Student: The target is a GNAT family N-acetyltransferase from Actinomycetes, and its site mixes tryptophans and other hydrophobic side chains with acidic ones. How does a binder cover the greasy parts without stranding a charge away from water?

Tutor: Comparing variants lets us examine that position by position. All the structures and outcomes here come from computation, not from measurement.

Student: The target sequence is: MAPGGRARILAGPRRRVAPAANGRSTDDKGDGVDAAQTWRLLHGTEPVGEITVTEQDWPWLSGPFSPRPRFADFAPLFARELALVEAMATDDSAAAAEAWETAYAPITSALRLEGPDGAVAGFLLHIEDGSAWFRWHD

The starting minibinder, 69 residues long, is: QSVREEVLSLFPPENREEVRRIFERNLFPLALIRALREFIERNGLSPEILEEAKEIMRRGMARRPRRRR

What happens when the binder takes Arg4Met, Ala62Trp and Arg66Trp?

Tutor: The combination is predicted to be beneficial and becomes the current lead. Met4 keeps the arginine's contact with target Trp58 and adds Pro59 and Arg135. Trp66 rests against target Trp133, where Arg66 had no stable partner, while Trp62 only grazes target Val85. Added hydrophobic packing may help, but the binder also repositions, and no single mutation can take the credit.

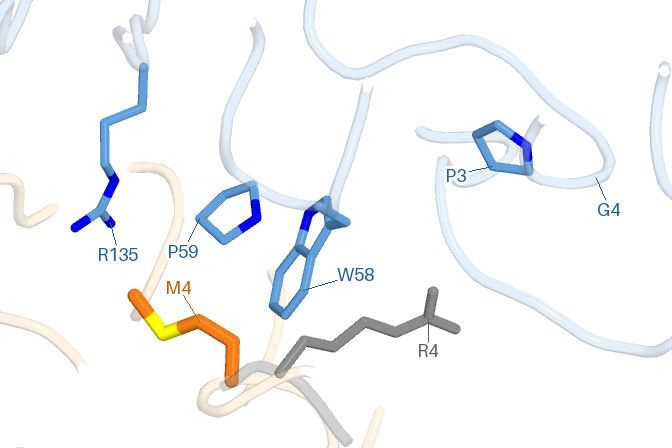
Arg4Met near target Trp58, Pro59 and Arg135, with the old side chain gray, the new one orange and target residues blue. In every panel, a dashed line is a polar contact in that particular model; the text goes by what most predictions agree on, which may be fewer bonds.

Student: What about Pro29Val, Arg63Tyr and Trp66Arg on that lead?

Tutor: They bring a large predicted loss, and the variant has no reliable placement. In the lead, Pro29 sits against target Trp100 and Trp66 against target Trp133, while Arg63 has no lasting contact. Disturbing either tryptophan contact could be responsible.

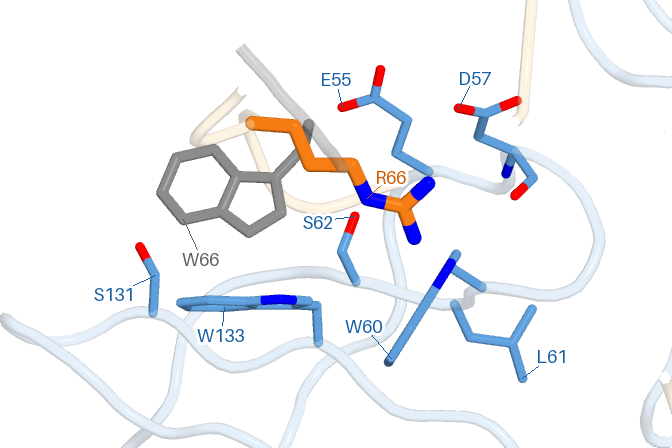
Trp66Arg overlaid on the lead's pose, near target Trp60, Ser131 and Trp133.

Student: How do Phe28Lys, Arg68Pro and Arg69Met fare?

Tutor: They are predicted to be strongly deleterious, leaving the binding mode uncertain. Phe28 normally nestles among target Trp100, Glu101, Tyr104 and Leu124, a largely hydrophobic pocket that probably suits a charged lysine poorly. Arg69's hydrogen bond to target Ser131 is also at stake, whereas Arg68 has no regular partner.

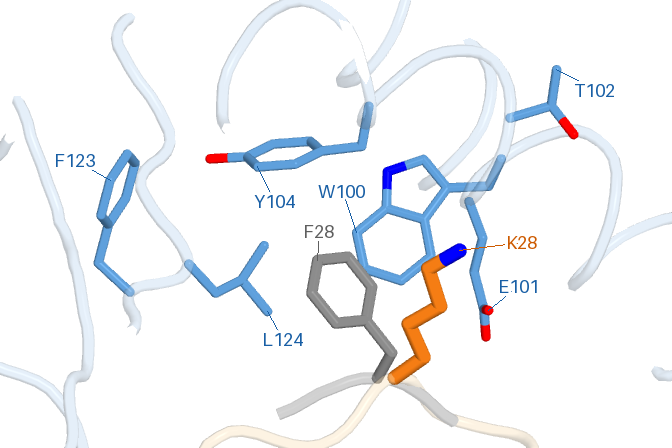
Phe28Lys overlaid on the lead's pose, among target Trp100, Tyr104 and Leu124.

Student: And Ser2Gln with Leu30Arg?

Tutor: That pair gives a predicted gain and is carried forward. Leu30 lay against target Ala94, Ala97, Glu98 and Glu101. Arg30 keeps the backbone hydrogen bond and packing with Glu101 and forms a salt bridge to Glu98, so a positive charge plausibly suits this acidic helix. Position 2 gives up only a faint touch on target Asp57 and Trp58. The binder moves too, so the cause isn't isolated.

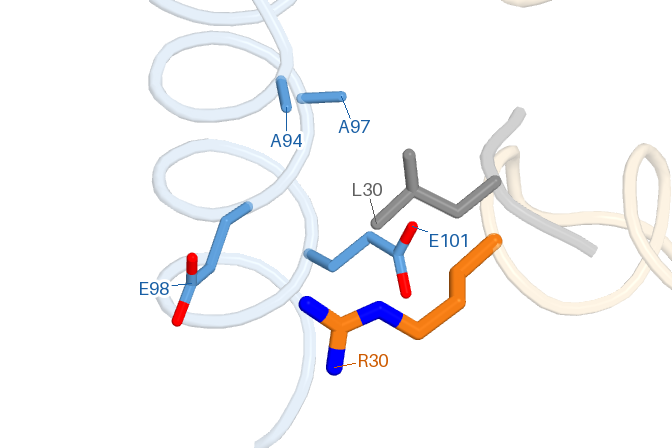
Leu30Arg beside target Ala94, Ala97, Glu98 and Glu101.

Student: What comes of Arg25Asn and Phe28Val?

Tutor: A large loss is predicted, with no dependable structure for the complex. Arg25 only brushes target His137, so suspicion falls on position 28. Valine is hydrophobic, but probably too short to replace a ring reaching target Trp100, Tyr104 and Leu124.

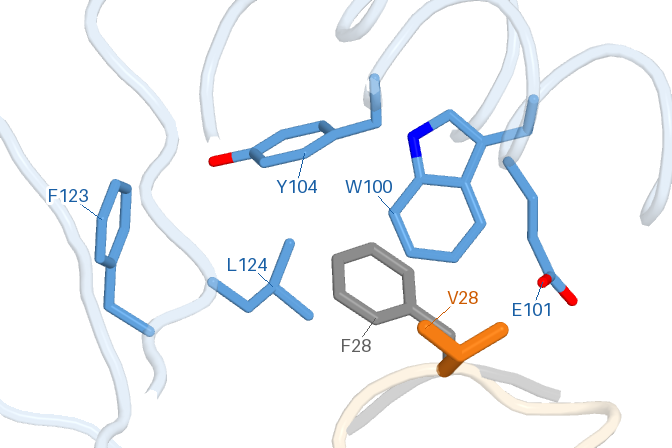
Phe28Val overlaid on the lead's pose, near target Trp100, Tyr104 and Leu124.

Student: Suppose the mutations are Arg21Gln, Leu27Ile and Phe28Trp.

Tutor: That variant is predicted to be strongly deleterious and cannot be placed with confidence. Arg21 has no steady partner, but Leu27 fits against target Gly122, Phe123, Arg135 and His137. Isoleucine branches closer to the backbone, and tryptophan is bulkier than phenylalanine, so either could spoil the fit of this binder loop.

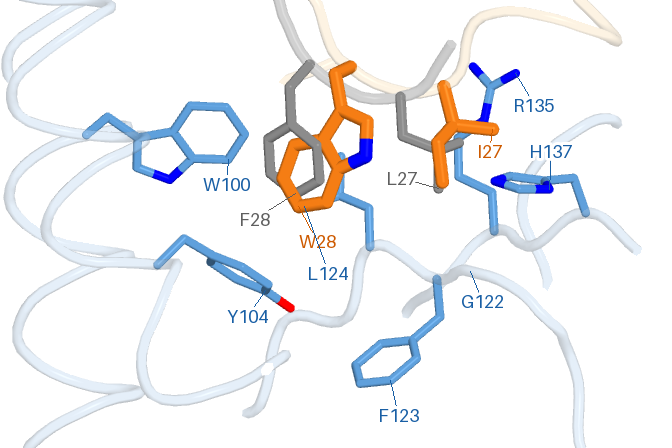
Leu27Ile and Phe28Trp with target Trp100, Tyr104, Phe123 and Arg135.

Student: What does Arg63Tyr do alone?

Tutor: It is predicted to be beneficial and joins the current lead. By this stage Arg63 lies along target Val85, Glu86 and Ala89, with a salt bridge to Glu86. Tyrosine instead meets target Met88 and Trp100, and its backbone hydrogen-bonds to target His126 as the binder resettles. Aromatic packing seems to outweigh the lost charge pair. This mutation was also in an earlier losing trio, so a group's result need not apply to each member.

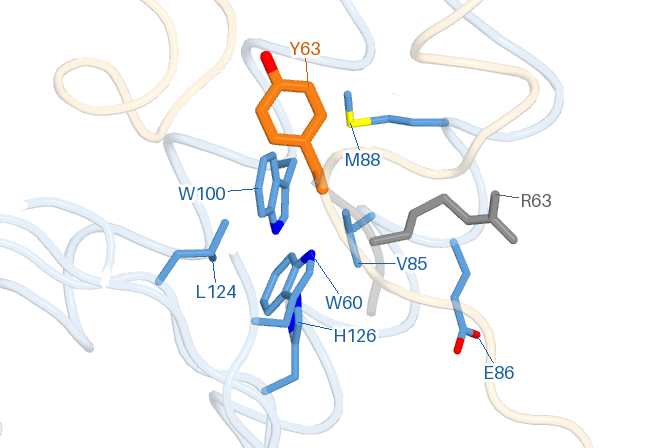
Arg63Tyr among target Glu86, Met88, Trp100 and His126.

Student: How about Tyr63Gln with Pro65Phe?

Tutor: The predicted loss is large. Gln63 holds none of the tyrosine's contacts. Pro65 touched target Trp60 and Trp133; in a shifted pose, Phe65 keeps Trp60 but trades Trp133 for Val85 and His126. Losing the ring at 63 is a likely cost, though the change at 65 may contribute.

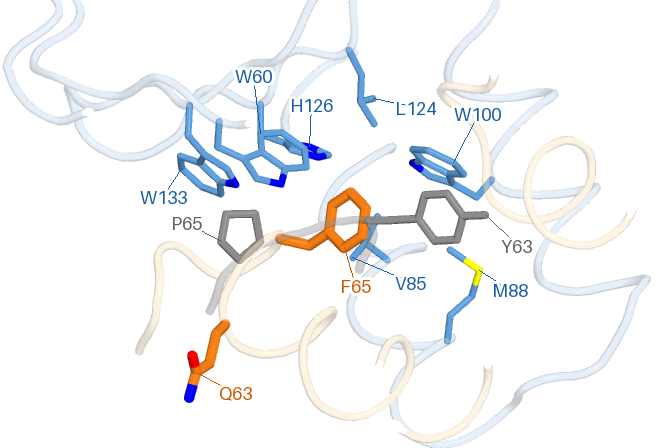
Tyr63Gln and Pro65Phe near target Trp60, Met88, Trp100 and Trp133.

Student: And Arg30Met by itself?

Tutor: It is predicted to be strongly deleterious. In the current lead, Arg30 packs against target Glu101 and makes a backbone hydrogen bond to it, although the salt bridge to target Glu98 is no longer evident. Met30 contacts only target Ala97, and the binder shifts, losing Arg58's packing against target Ala89 and Asp92. Arginine may help hold the whole binder in register along the acidic helix.

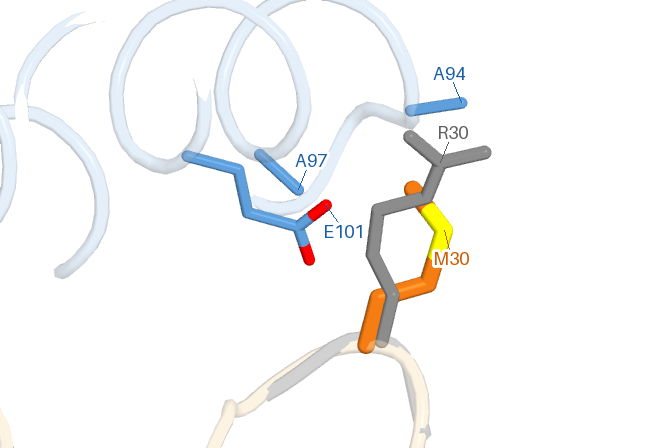
Arg30Met near target Ala94, Ala97 and Glu101, with the earlier binder overlaid on the new pose.

Student: What follows from Arg58Ala, Trp62Arg and Trp66Arg?

Tutor: A large predicted loss follows, without a trustworthy pose. Arg58 hydrogen-bonds to the backbone of target Ala89, which an alanine side chain cannot do. Trp62 now leans on target Pro59 and Arg135, where another arginine might be repelled. Trp66 has no persistent contact in this lead, making it a less obvious suspect.

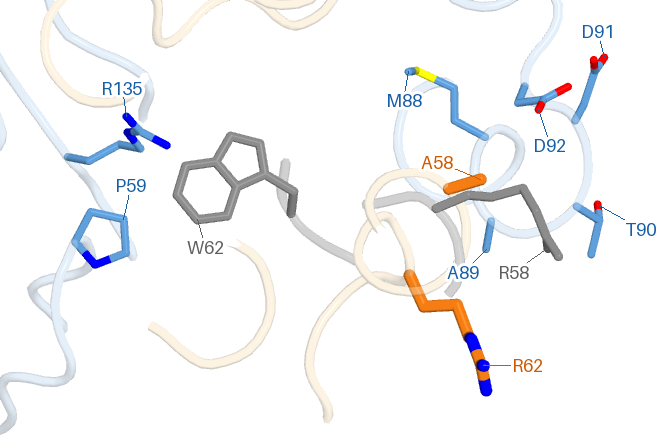
Arg58Ala and Trp62Arg overlaid on the lead's pose, near target Pro59, Ala89, Asp92 and Arg135.

Student: What is the effect of Phe28Tyr?

Tutor: That one added hydroxyl is predicted to be strongly deleterious. The ring keeps the same neighbors and even gains a hydrogen bond to the backbone of target Phe123, while binder Tyr63 loses touch with target Met88. The contacts don't readily explain so large a drop. Perhaps burying the hydroxyl costs more than its bond repays.

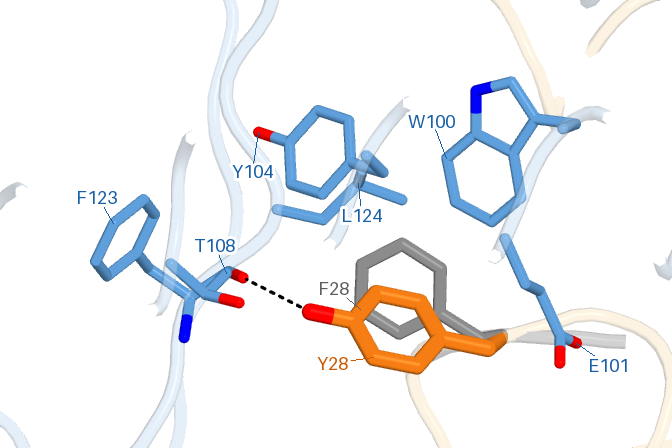
Phe28Tyr among target Trp100, Tyr104, Phe123 and Leu124.

Student: And if Phe28Tyr comes with Pro29Tyr?

Tutor: The prediction is again a large loss. Tyr28 no longer reaches target Leu124. Pro29 fitted against target Ala97, Trp100 and Glu101, whereas Tyr29 meets target Met88, and the displaced binder loses Arg30's hold on Glu101. The bigger ring may not fit where proline did.

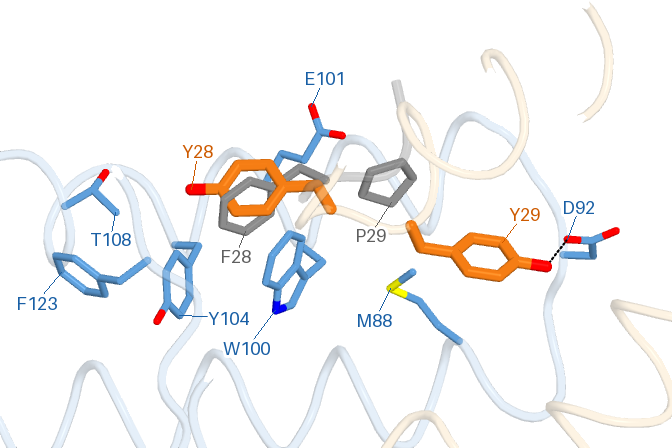
Phe28Tyr and Pro29Tyr with target Met88, Trp100, Glu101 and Tyr104.

Student: Where do Glu24Arg and Pro29Thr leave things?

Tutor: They are predicted to be strongly deleterious, so the lead stands. Position 24 only skims the target with either side chain. Thr29 loses target Ala97 and hardly reaches Trp100 and Glu101, while binder Arg58 lets go of target Ala89. Proline's compact ring probably supplies packing and shapes the start of its helix, though the charge reversal at 24 could matter too.

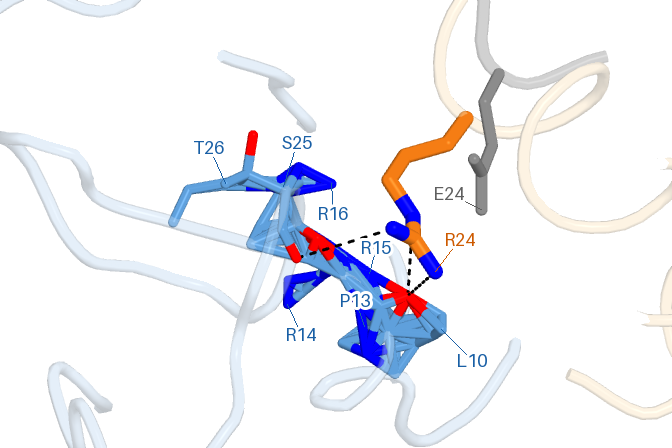
Glu24Arg with target Pro13, Arg14, Arg15 and Arg16.

Student: What about Glu24Arg paired with Phe28Ala?

Tutor: This gives a large predicted loss and no credible binding mode. Glu24 is at the fringe, near target Trp58 and His137. Alanine at 28 would leave the pocket by target Trp100 and Tyr104 mostly empty, which seems the likelier cause.

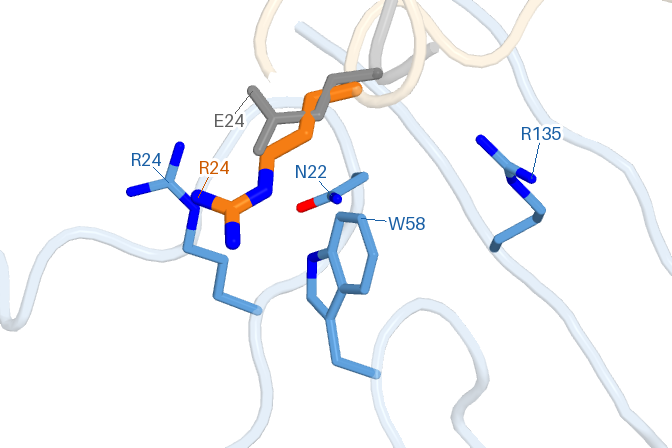
Glu24Arg overlaid on the lead's pose, near target Trp58 and Arg135.

Student: How does a variant with Leu27Ala, Arg30Lys and Arg64Tyr do?

Tutor: It is predicted to be strongly deleterious, and its placement is unresolved. Arg64 forms salt bridges with target Glu86 and Glu128 while lying against Leu82, Val85 and His126; tyrosine cannot supply that charge. Alanine removes most of Leu27's packing surface. With those changes present, we can't tell whether lysine would serve at 30.

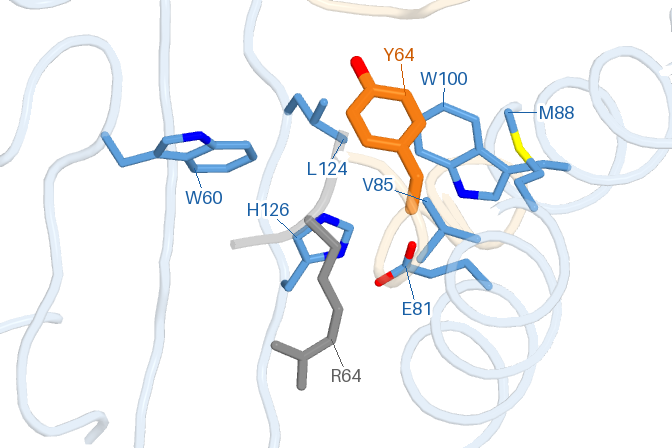
Arg64Tyr overlaid on the lead's pose, near target Trp60, Val85 and His126.

Student: And Arg30Glu with Arg64Val?

Tutor: A large loss is predicted, with no convincing pose. Glutamate at 30 would put a negative charge beside target Glu98 and Glu101, and valine at 64 cannot pair with target Glu86 or Glu128. Both plausibly undo the charge matching.

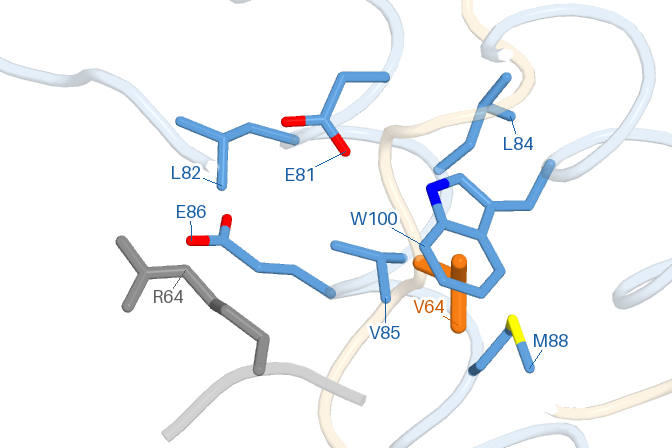
Arg64Val overlaid on the lead's pose, near target Leu82, Val85 and Glu86.

Student: Which design ranks highest overall?

Tutor: The one carrying Ser2Gln, Arg4Met, Leu30Arg, Ala62Trp, Arg63Tyr and Arg66Trp. It shows a large predicted gain over the start, and its interface is modelled with confidence.

Its sequence is: QQVMEEVLSLFPPENREEVRRIFERNLFPRALIRALREFIERNGLSPEILEEAKEIMRRGMWYRPWRRR

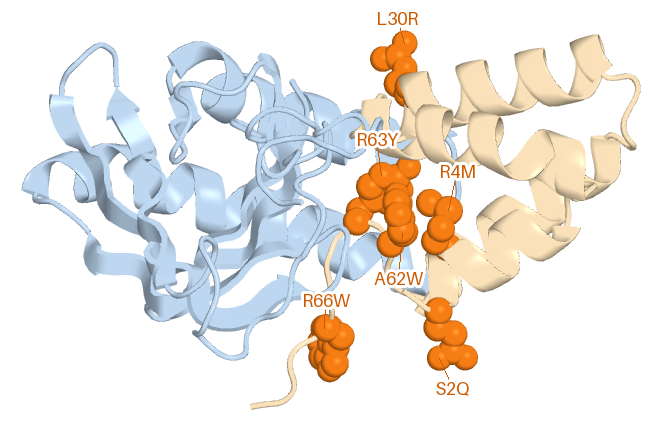
The whole final complex, with the target pale blue, the binder pale orange and side chains that differ from the start as orange spheres.

Student: So what does this target want from a binder?

Tutor: The predictions favor closely fitted hydrophobic side chains flanked by arginines. Binder Leu27 covers target Phe123 and Arg135, Phe28 fills the pocket of target Trp100, Tyr104 and Leu124, and compact Pro29 adjoins that same tryptophan. Binder Tyr63 adds aromatic packing on target Met88 and Trp100, while Met4 and Trp62 cover target Trp58 and Pro59. Around these, Arg30 faces target Glu101, Arg58 meets target Ala89 and Asp92, and Arg64 pairs with target Glu86 and Glu128.

Single mutations support phenylalanine over tyrosine at 28, arginine over methionine at 30, and tyrosine over arginine at 63; the rest is inferred from contacts and grouped mutations. On that evidence, the predictions disfavor resizing Phe28 or making it polar, replacing Leu27 or Pro29, removing the ring at 63, and putting neutral or acidic side chains where the binder's Arg30 and Arg64 meet the target's glutamates.